Side-chain recognition between a minibinder and a Bacteroidales DUF3805 protein

The target, a DUF3805 domain-containing protein from Bacteroidales: MSKYTIHLDLPGGWEKEESTYTEVDGTDVTHIECHLPDDVAKKDLAVVDIYSGLMPSDTTAADEALANYADIVGFDETDPEDFDPIIEWPFAGKKAYGFEALCEDDSPMRLMCIEIKKGILCIMSICAQNDEKLIETIKLVERNLRYKAEE

The starting minibinder, 73 residues long: QPRFNRDLEELIERLANFISRLINYLKKRGVDVDEFRAAVERILEMEDPRKAVQELLPILRVLLDMVQEVKKR

Co-folded model of the target and the binder:
């Protein structure tokens, strides 16, 4: 069993909830949710969700990003010749694979998949009230996300 | 909500439908897609849906790359 811990502590009034759960295939997933409460955020709400766990042995972070795109966004309205849903970004010295979309209330979001350590998948879903807050929040997470291998 | 755990049957359906569209796009442009069709048919008969998804994703990635290469011509 791989031993690791993901930590995210955000300054400035962010609240955090942590939980763990086991997927149907037995994979243990750690979930960290951070959000600004209404009385701190005023009109600039943002939510960060970090999911981490062992990556399936024959997939990649890009494969996981595409699978999440299929589930969250879908392929129904895209012609094949115009289709390029998965974007690469530098993140914490590695490559993140993901996409941007709009939530049902038109809030922008970004989902990023990264192999944060060999065999450890981290899925980051960040939603914010507007594009400026989204980018600010992504940078804040990048500066504060920590990984610890336990041995 | 992103997941490591999915409704695998729904995901398989979505992947297979999109892969079929990519295959048809490539076929209309003169690309030999018979190997991909055969591979998808075998995968959709697999008993383990997790393995089916795992096999479909690399095929999808290859087909998307091929579509991009055809667009450059």
């Amino acid at each position: 069993m791989s031993k690791y811990t993901i930590h995210l502590d955000l300054p400035g009034g962010w609240e955090k909830e942590e939980s763990t759960y086991t997927e149907v295939d037995g994979t243990d997933v750690t979930h960290i949710e951070c959000h600004l409460p209404d009385d701190v955020a005023k009109k600039d709400l943002a939510v960060v969700d970090i999911y981490s766990g062992l990556m399936p042995s024959d997939t990649t972070a890009a494969d996981e990003a595409l699978a999440n795109y299929a589930d969250i966004v879908g392929f129904d309205e895209t012609d094949p010749e115009d289709f390029d849903p998965i974007i690469e970004w530098p993140f914490a010295g590695k490559k993140a694979y993901g996409f941007e979309a709009l939530c049902e209330d038109d809030s922008p979001m970004r989902l990023m998949c990264i192999e944060i350590k060999k065999g450890i998948l981290c899925i980051m879903s960040i939603c914010a009230q507007n594009d400026e807050k989204l980018i600010e929040t992504i940078k804040l997470v990048e500066r504060n996300l920590r990984y610890k291998a336990e041995e | 909500q992103p997941r490591f755990n999915r409704d695998l049957e729904e995901l398989i359906e979505r992947l297979a439908n999109f892969i079929s569209r990519l295959i048809n796009y490539l076929k209309k442009r003169g690309v030999d897609v018979d190997e991909f069709r055969a591979a998808v048919e075998r995968i959709l008969e697999m008993e383990d849906p997790r393995k089916a998804v795992q096999e479909l994703l690399p095929i999808l990635r290859v087909l998307l790359d091929m579509v991009q290469e055809v667009k450059k011509r």

The site had two parts. Strands of the target bearing Val29, Tyr51, Leu121 and Ile123 formed a hydrophobic patch that received the binder's N-terminal loop, chiefly Pro2 and Phe4. The binder's first and third helices lay along an acid-rich stretch of the target, from Asp63 to Phe83, in which Leu66, Ala67, Ala70, Phe75 and Phe83 offered nonpolar surface.

All structures were computed, and every effect on binding was judged from a prediction model's assessment of the interface, not measured. Each design was made from the current lead, initially the starting sequence.

1. N5I/L64W left computed binding about level and was not kept. In the binder's loop, Ile5 lay against target Asp71, whereas Asn5 had made a backbone hydrogen bond to target Glu23. On the third helix, the larger Trp64 retained leucine's contacts with target Leu66 and Phe83 and reached Tyr69, Asp84 and Pro85. The pose shifted, however, and binder Arg14 and Arg21 lost hydrogen bonds to the target backbone, which may have offset the added packing.

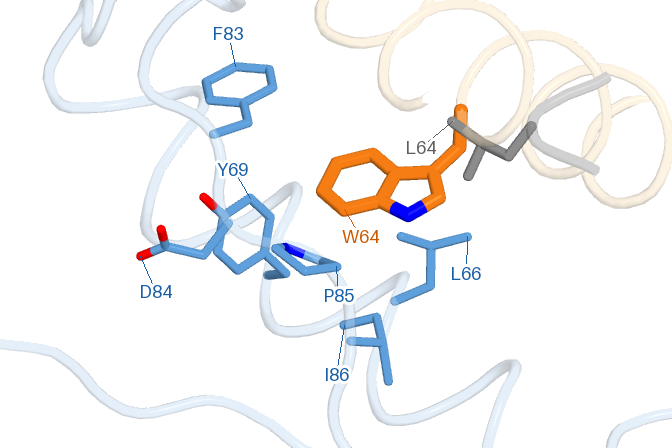
L64W beside target Leu66, Tyr69, Phe83 and Pro85, with the old side chain gray, the new one orange and target residues blue. Here and below, any dashes link polar atoms that lie close in one sampled model; a bond that most other predictions lack is treated as absent in the text.

2. R14Y/L15F was predicted to diminish binding and was dropped. On the first helix, Arg14 had hydrogen-bonded to the backbone of target Ala70 and Asp71, while Leu15 had only grazed target Phe75. The variant could not be placed reliably, so crowding by the adjacent aromatic rings was only a possible explanation.

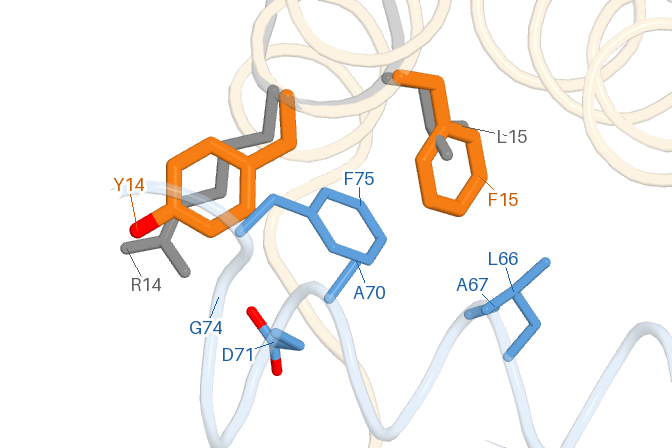
R14Y/L15F laid onto the earlier pose, near target Ala70, Asp71 and Phe75.

3. F18Q was predicted to be harmless, though it did not displace the current lead. The first-helix phenylalanine had rested against target Phe75 and Phe83, and glutamine kept only Phe75. Binder Leu22 picked up target Phe83 and binder Leu57 reached target Leu66, perhaps compensating for the missing ring.

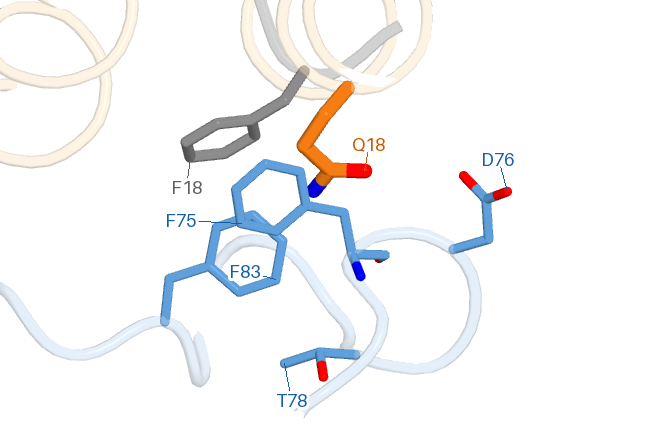
F18Q with target Phe75, Asp76, Thr78 and Phe83.

4. With R6Q, computed binding stayed much the same, and the current lead stood. Arg6 in the binder's loop had formed a hydrogen bond to target Asn68 and a salt bridge with Asp71; the neutral glutamine found no lasting partner. The salt bridge apparently contributed little, as is common where water competes for the charges.

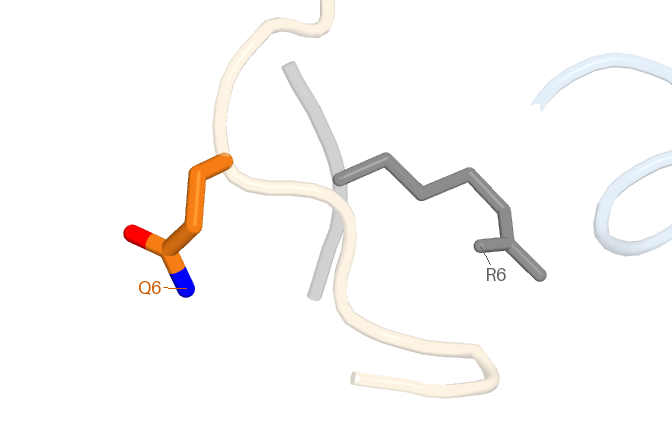
R6Q with the old binder laid onto the new pose and no target residue near enough to draw.

5. L11I performed on a par with the current lead in silico and was set aside. Leu11, on the first helix, had skimmed target Ala67 and Ala70, whereas its beta-branched isomer leaned on target Asp71. Some packing was added nearby, but binder Gln68 lost its hydrogen bond to the backbone of target Phe83.

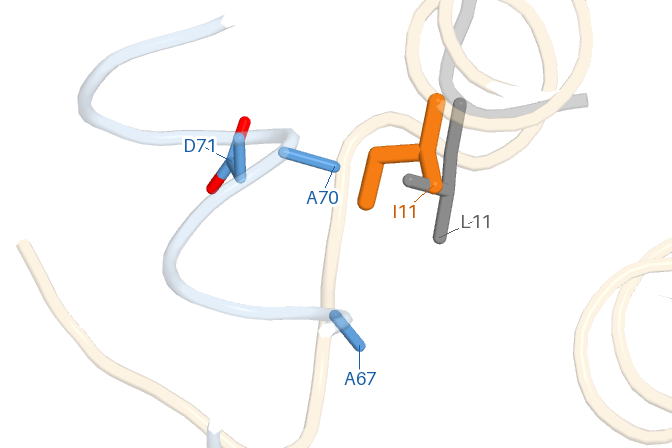
L11I beside target Ala67, Ala70 and Asp71.

6. Y25N/Q54K/L57H was expected neither to help nor to hurt, and was not carried forward. On the first helix, Asn25 replaced tyrosine's packing against target Pro80 and Glu81 with a hydrogen bond to Glu81. On the third, Lys54 remained peripheral, while His57 left target Ala67 for Ala62 and Leu66 and hydrogen-bonded to Asp63. Binder Arg61 lost its salt bridge to that same aspartate, suggesting an exchange of interactions with no net profit.

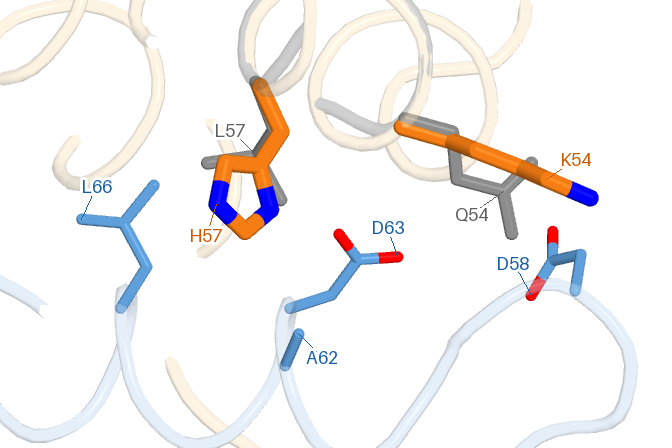
L57H and Q54K near target Asp58, Ala62, Asp63 and Leu66, with the old binder laid onto the new pose.

7. Y25H made no appreciable difference to computed binding, so tyrosine stayed. Histidine lay against target Pro80 and Glu81 just as tyrosine had. A smaller flat ring seemed sufficient at this edge of the site.

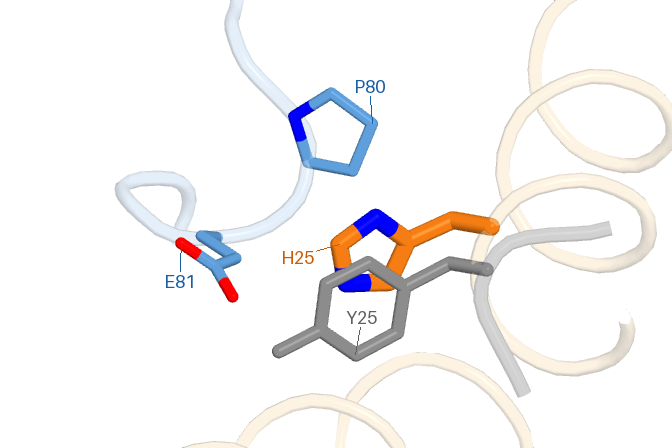
Y25H against target Pro80 and Glu81.

8. P2W/R3D/L57Y underperformed in silico and was discarded. Binder Pro2 had sat against target Tyr51 and Ile123, the Arg3 backbone had bonded to target Asn68, and Leu57 had covered target Asp63 and Ala67. No trustworthy pose emerged for the variant. Added bulk, or a new negative charge facing an acidic target, could have been responsible.

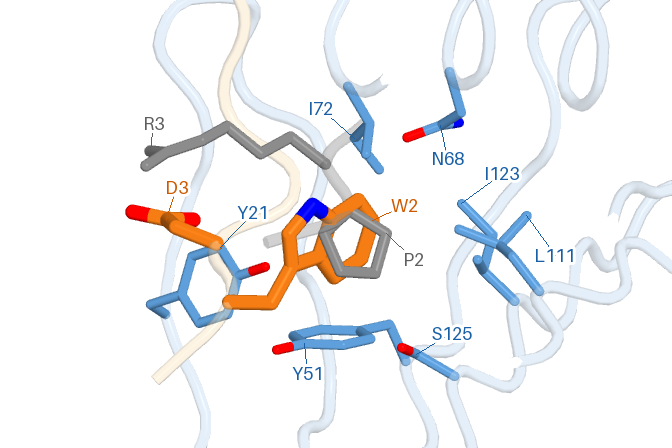
P2W and R3D laid onto the earlier pose, among target Tyr51, Asn68, Ile72 and Ile123.

9. Computed binding went down with F4L/L60Y, which was rejected. Binder Phe4 had spread across the target's strand patch, including Val29, Tyr51, Leu121 and Ile123, and Leu60 on the third helix had met target Leu66. The new arrangement was too uncertain to show whether losing the loop's ring or enlarging the helix residue mattered more.

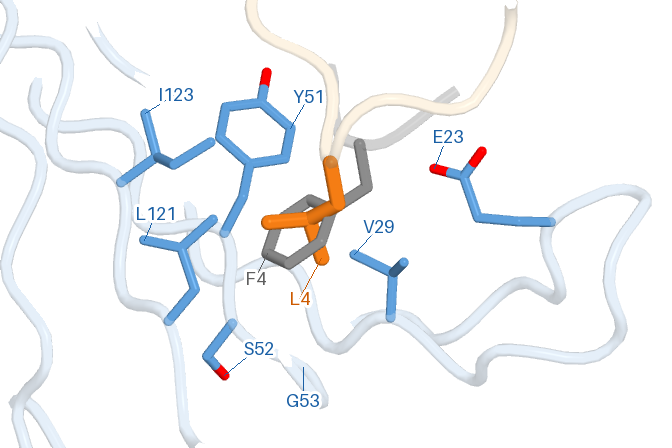
F4L with target Val29, Tyr51, Leu121 and Ile123.

10. R14I/Q54K was predicted to boost binding and became the current lead. Ile14 gave up arginine's hydrogen bonds to the target backbone and settled against target Ala70 and Phe75, a nonpolar surface suited to a compact aliphatic group. Lys54 formed a salt bridge with target Asp58, where glutamine had merely brushed Pro56 and Thr59. Binder Leu57 also gained target Leu66. Neither change was tested alone, so the credit could not be divided.

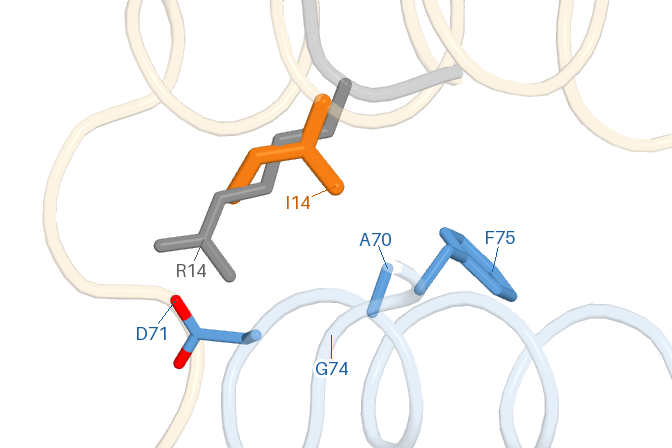
R14I beside target Ala70, Asp71, Gly74 and Phe75.

11. F4P was expected to hurt, and phenylalanine was retained. In the current lead's model, binder Phe4 made steady contact only with target Tyr51, and proline did the same. The contacts therefore did not explain the loss, although proline's constrained backbone and missing amide hydrogen might have suited the loop poorly.

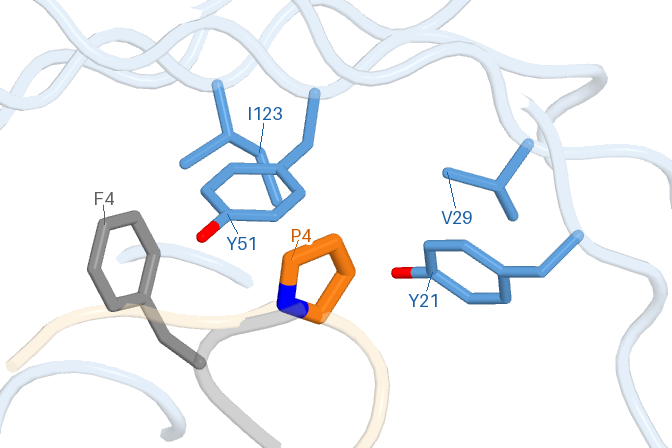
F4P near target Tyr21, Val29, Tyr51 and Ile123, with the old binder laid onto the new pose.

12. Q1N lowered computed binding and was not adopted. The binder's first residue, now shorter by a methylene group, went from glancing contact with target Tyr21 to equally light contact with Tyr51, and binder Phe4 gained target Ser52. These small differences offered no clear cause.

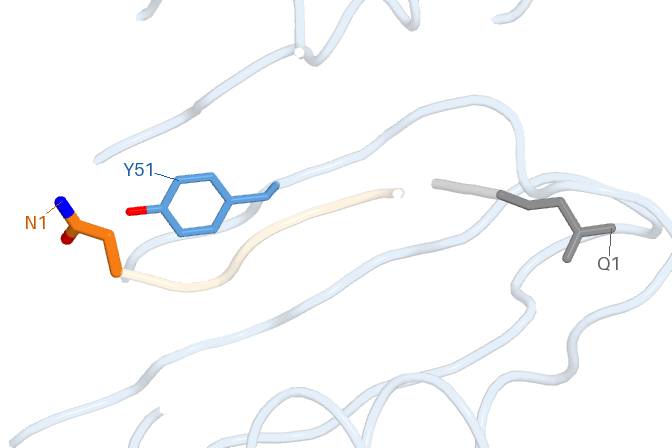
Q1N beside target Tyr51, with the old binder laid onto the new pose.

13. R6Y/L15P/R29K was predicted to be very harmful and was abandoned. It removed the salt bridge from binder Arg6 to target Asp71, whereas Leu15 and Arg29 on the first helix had hardly touched the target. The variant had no dependable pose. Since design 4 had tolerated losing that bridge, a helix-disrupting proline at position 15 was the likeliest cause, though an unproven one.

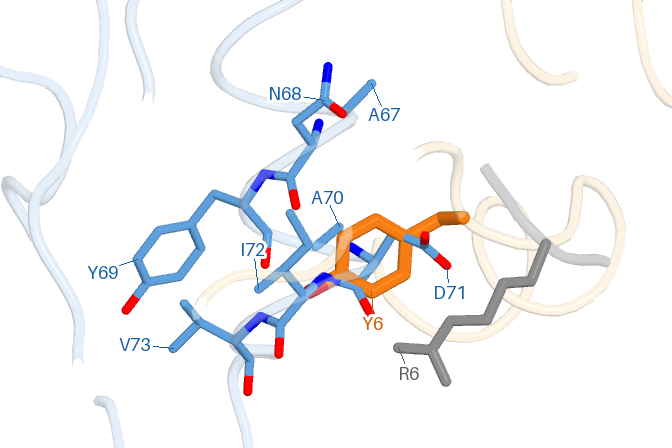
R6Y laid onto the earlier pose, along target Ala67 to Val73.

14. P2H/F4L underperformed the current lead in silico and went no further. His2 traded proline's contact with target Ile123 for Tyr51 and Ser125, while Leu4 kept target Tyr51 and added Val29, Ser52 and Ile123. Elsewhere, binder Leu57 lost target Leu66. The loop's wider contacts did not account for the decline; touching more residues need not mean fitting them better.

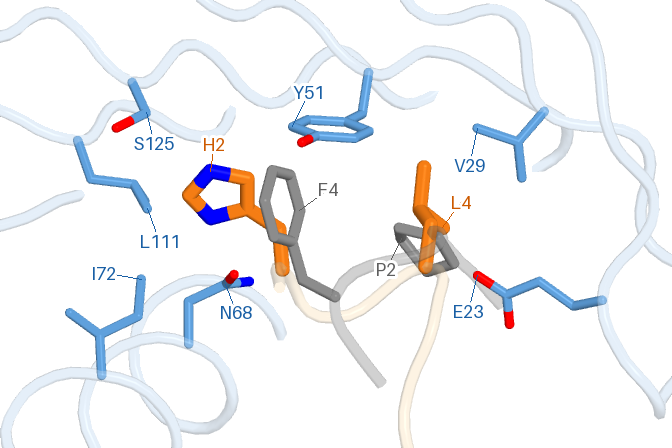
P2H/F4L near target Val29, Tyr51, Leu111 and Ser125, with the old binder laid onto the new pose.

15. With L22I, computed binding went up sharply, and this design became the current lead. The first-helix residue switched from target Pro80 to Phe83, and the pose shifted. Binder Phe18 moved from target Phe75 to Tyr69, Ile14 gained target Asp71, and Phe4 gained target Ser52, while Arg50 lost its salt bridge with target Asp25. Leucine and isoleucine differ only in branching, so the benefit probably came from shape and the accompanying resettling of the interface.

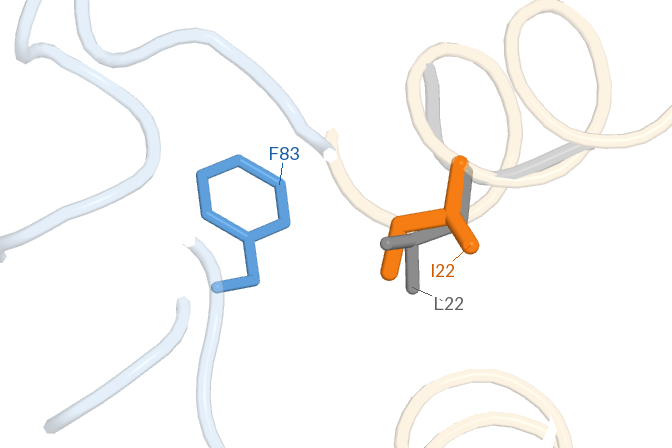
L22I beside target Phe83, with the old binder laid onto the new pose.

16. R6M/L11K/P58A was predicted to be helpful, and all its changes entered the current lead. In the loop, flexible Met6 lay along target Ala67, Asn68 and Asp71 in place of arginine's salt bridge. Lys11 exchanged leucine's contact with target Ala67 for a salt bridge with Glu64, so the two positions in effect swapped charged and nonpolar roles. Position 58 had no stable target contact before or after, but alanine may have steadied the third helix. Their separate contributions remained unknown.

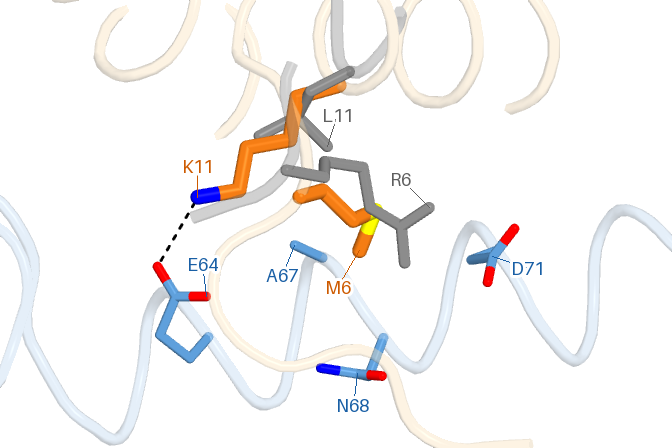
R6M and L11K with target Glu64, Ala67, Asn68 and Asp71.

17. K11M/F18I/K54L brought computed binding down, leaving the current lead in place. Binder Lys11 had paired with target Glu64, and Lys54 by now with target Asp63; their neutral replacements simply rested against target Ala67 and Asp58, respectively. Ile18 preserved most of phenylalanine's contacts but lost target Tyr69. Forfeiting salt bridges on an acidic surface was a plausible cause, inseparable here from the loss of the ring.

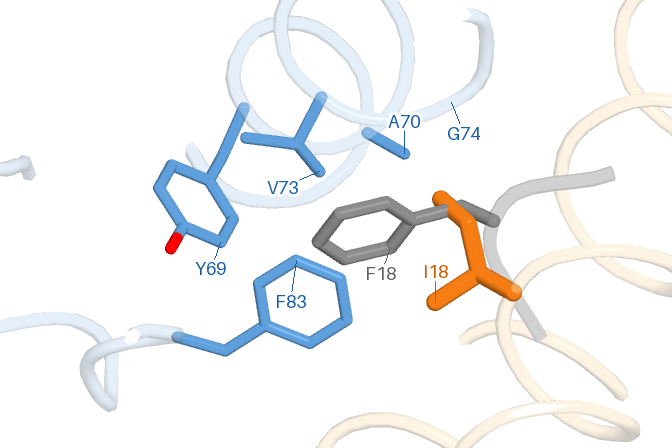
F18I among target Tyr69, Ala70, Val73, Gly74 and Phe83.

18. F4W/I14H was predicted to diminish binding greatly and was not retained. Binder Phe4 once again spanned the strand patch in the current lead, and tryptophan kept those contacts while adding target Glu23. His14 replaced isoleucine's packing against target Ala70 and Asp71 with a hydrogen bond to Asp71 and contact with Phe75. Binder Met6 came away from target Ala67 and Asn68. The larger ring may have displaced the loop, or polar histidine may have fitted its site poorly.

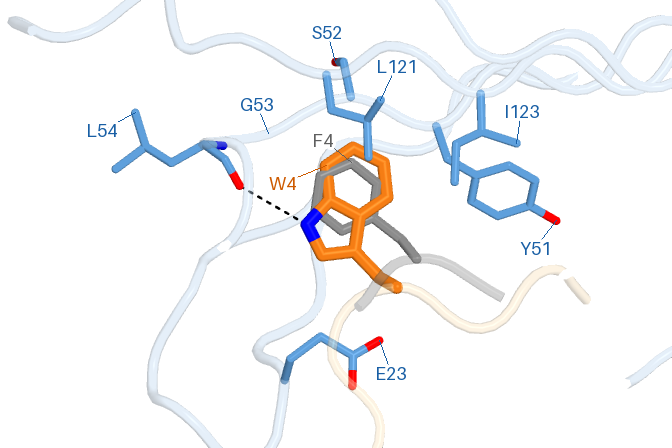
F4W among target Glu23, Tyr51, Leu121 and Ile123.

The best design overall was design 16, carrying R6M/L11K/R14I/L22I/Q54K/P58A. It far outperformed the starting binder in silico, and its interface was predicted with confidence.

Its sequence: QPRFNMDLEEKIEILANFISRIINYLKKRGVDVDEFRAAVERILEMEDPRKAVKELLAILRVLLDMVQEVKKR

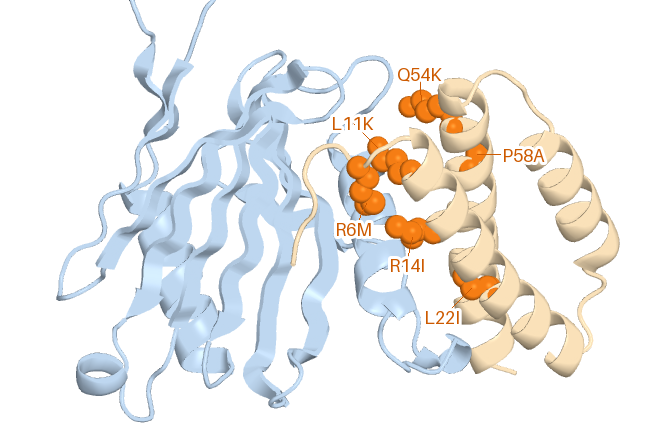
The final complex, with the target pale blue, the binder pale orange and side chains that differ from the start as orange spheres.

At the target's strands, the predictions favored a binder loop with Gln1, Pro2 and Phe4, the phenyl ring lying across target Val29, Tyr51, Leu121 and Ile123. Every design that altered the first four residues lowered computed binding, although only Q1N and F4P were tested alone.

Along the first helix, the models preferred beta-branched hydrophobic side chains. The clearest case was Ile22 against target Phe83; Ile14 against target Ala70 was supported only in combination. Binder Phe18, Leu57, Leu60 and Leu64 completed the nonpolar face over target Leu66, Tyr69 and Phe83, and Met6 covered target Ala67. Around that face, the favored design set positive charges against acids: Lys11 with target Glu64, Arg50 with target Asp58, and Lys54 and Arg61 with target Asp63. Binder positions 18 and 25 tolerated polar replacements, at least in the starting pose.

With the caution owed to combined changes, the predictions argued against proline within the first helix, aromatic rings at position 14, an acidic residue at position 3, and removal of the lysines facing the target's acids. They also gave no consistent reward for bulk or extra contacts, and the largest predicted gain came from a side chain of unchanged size and different shape.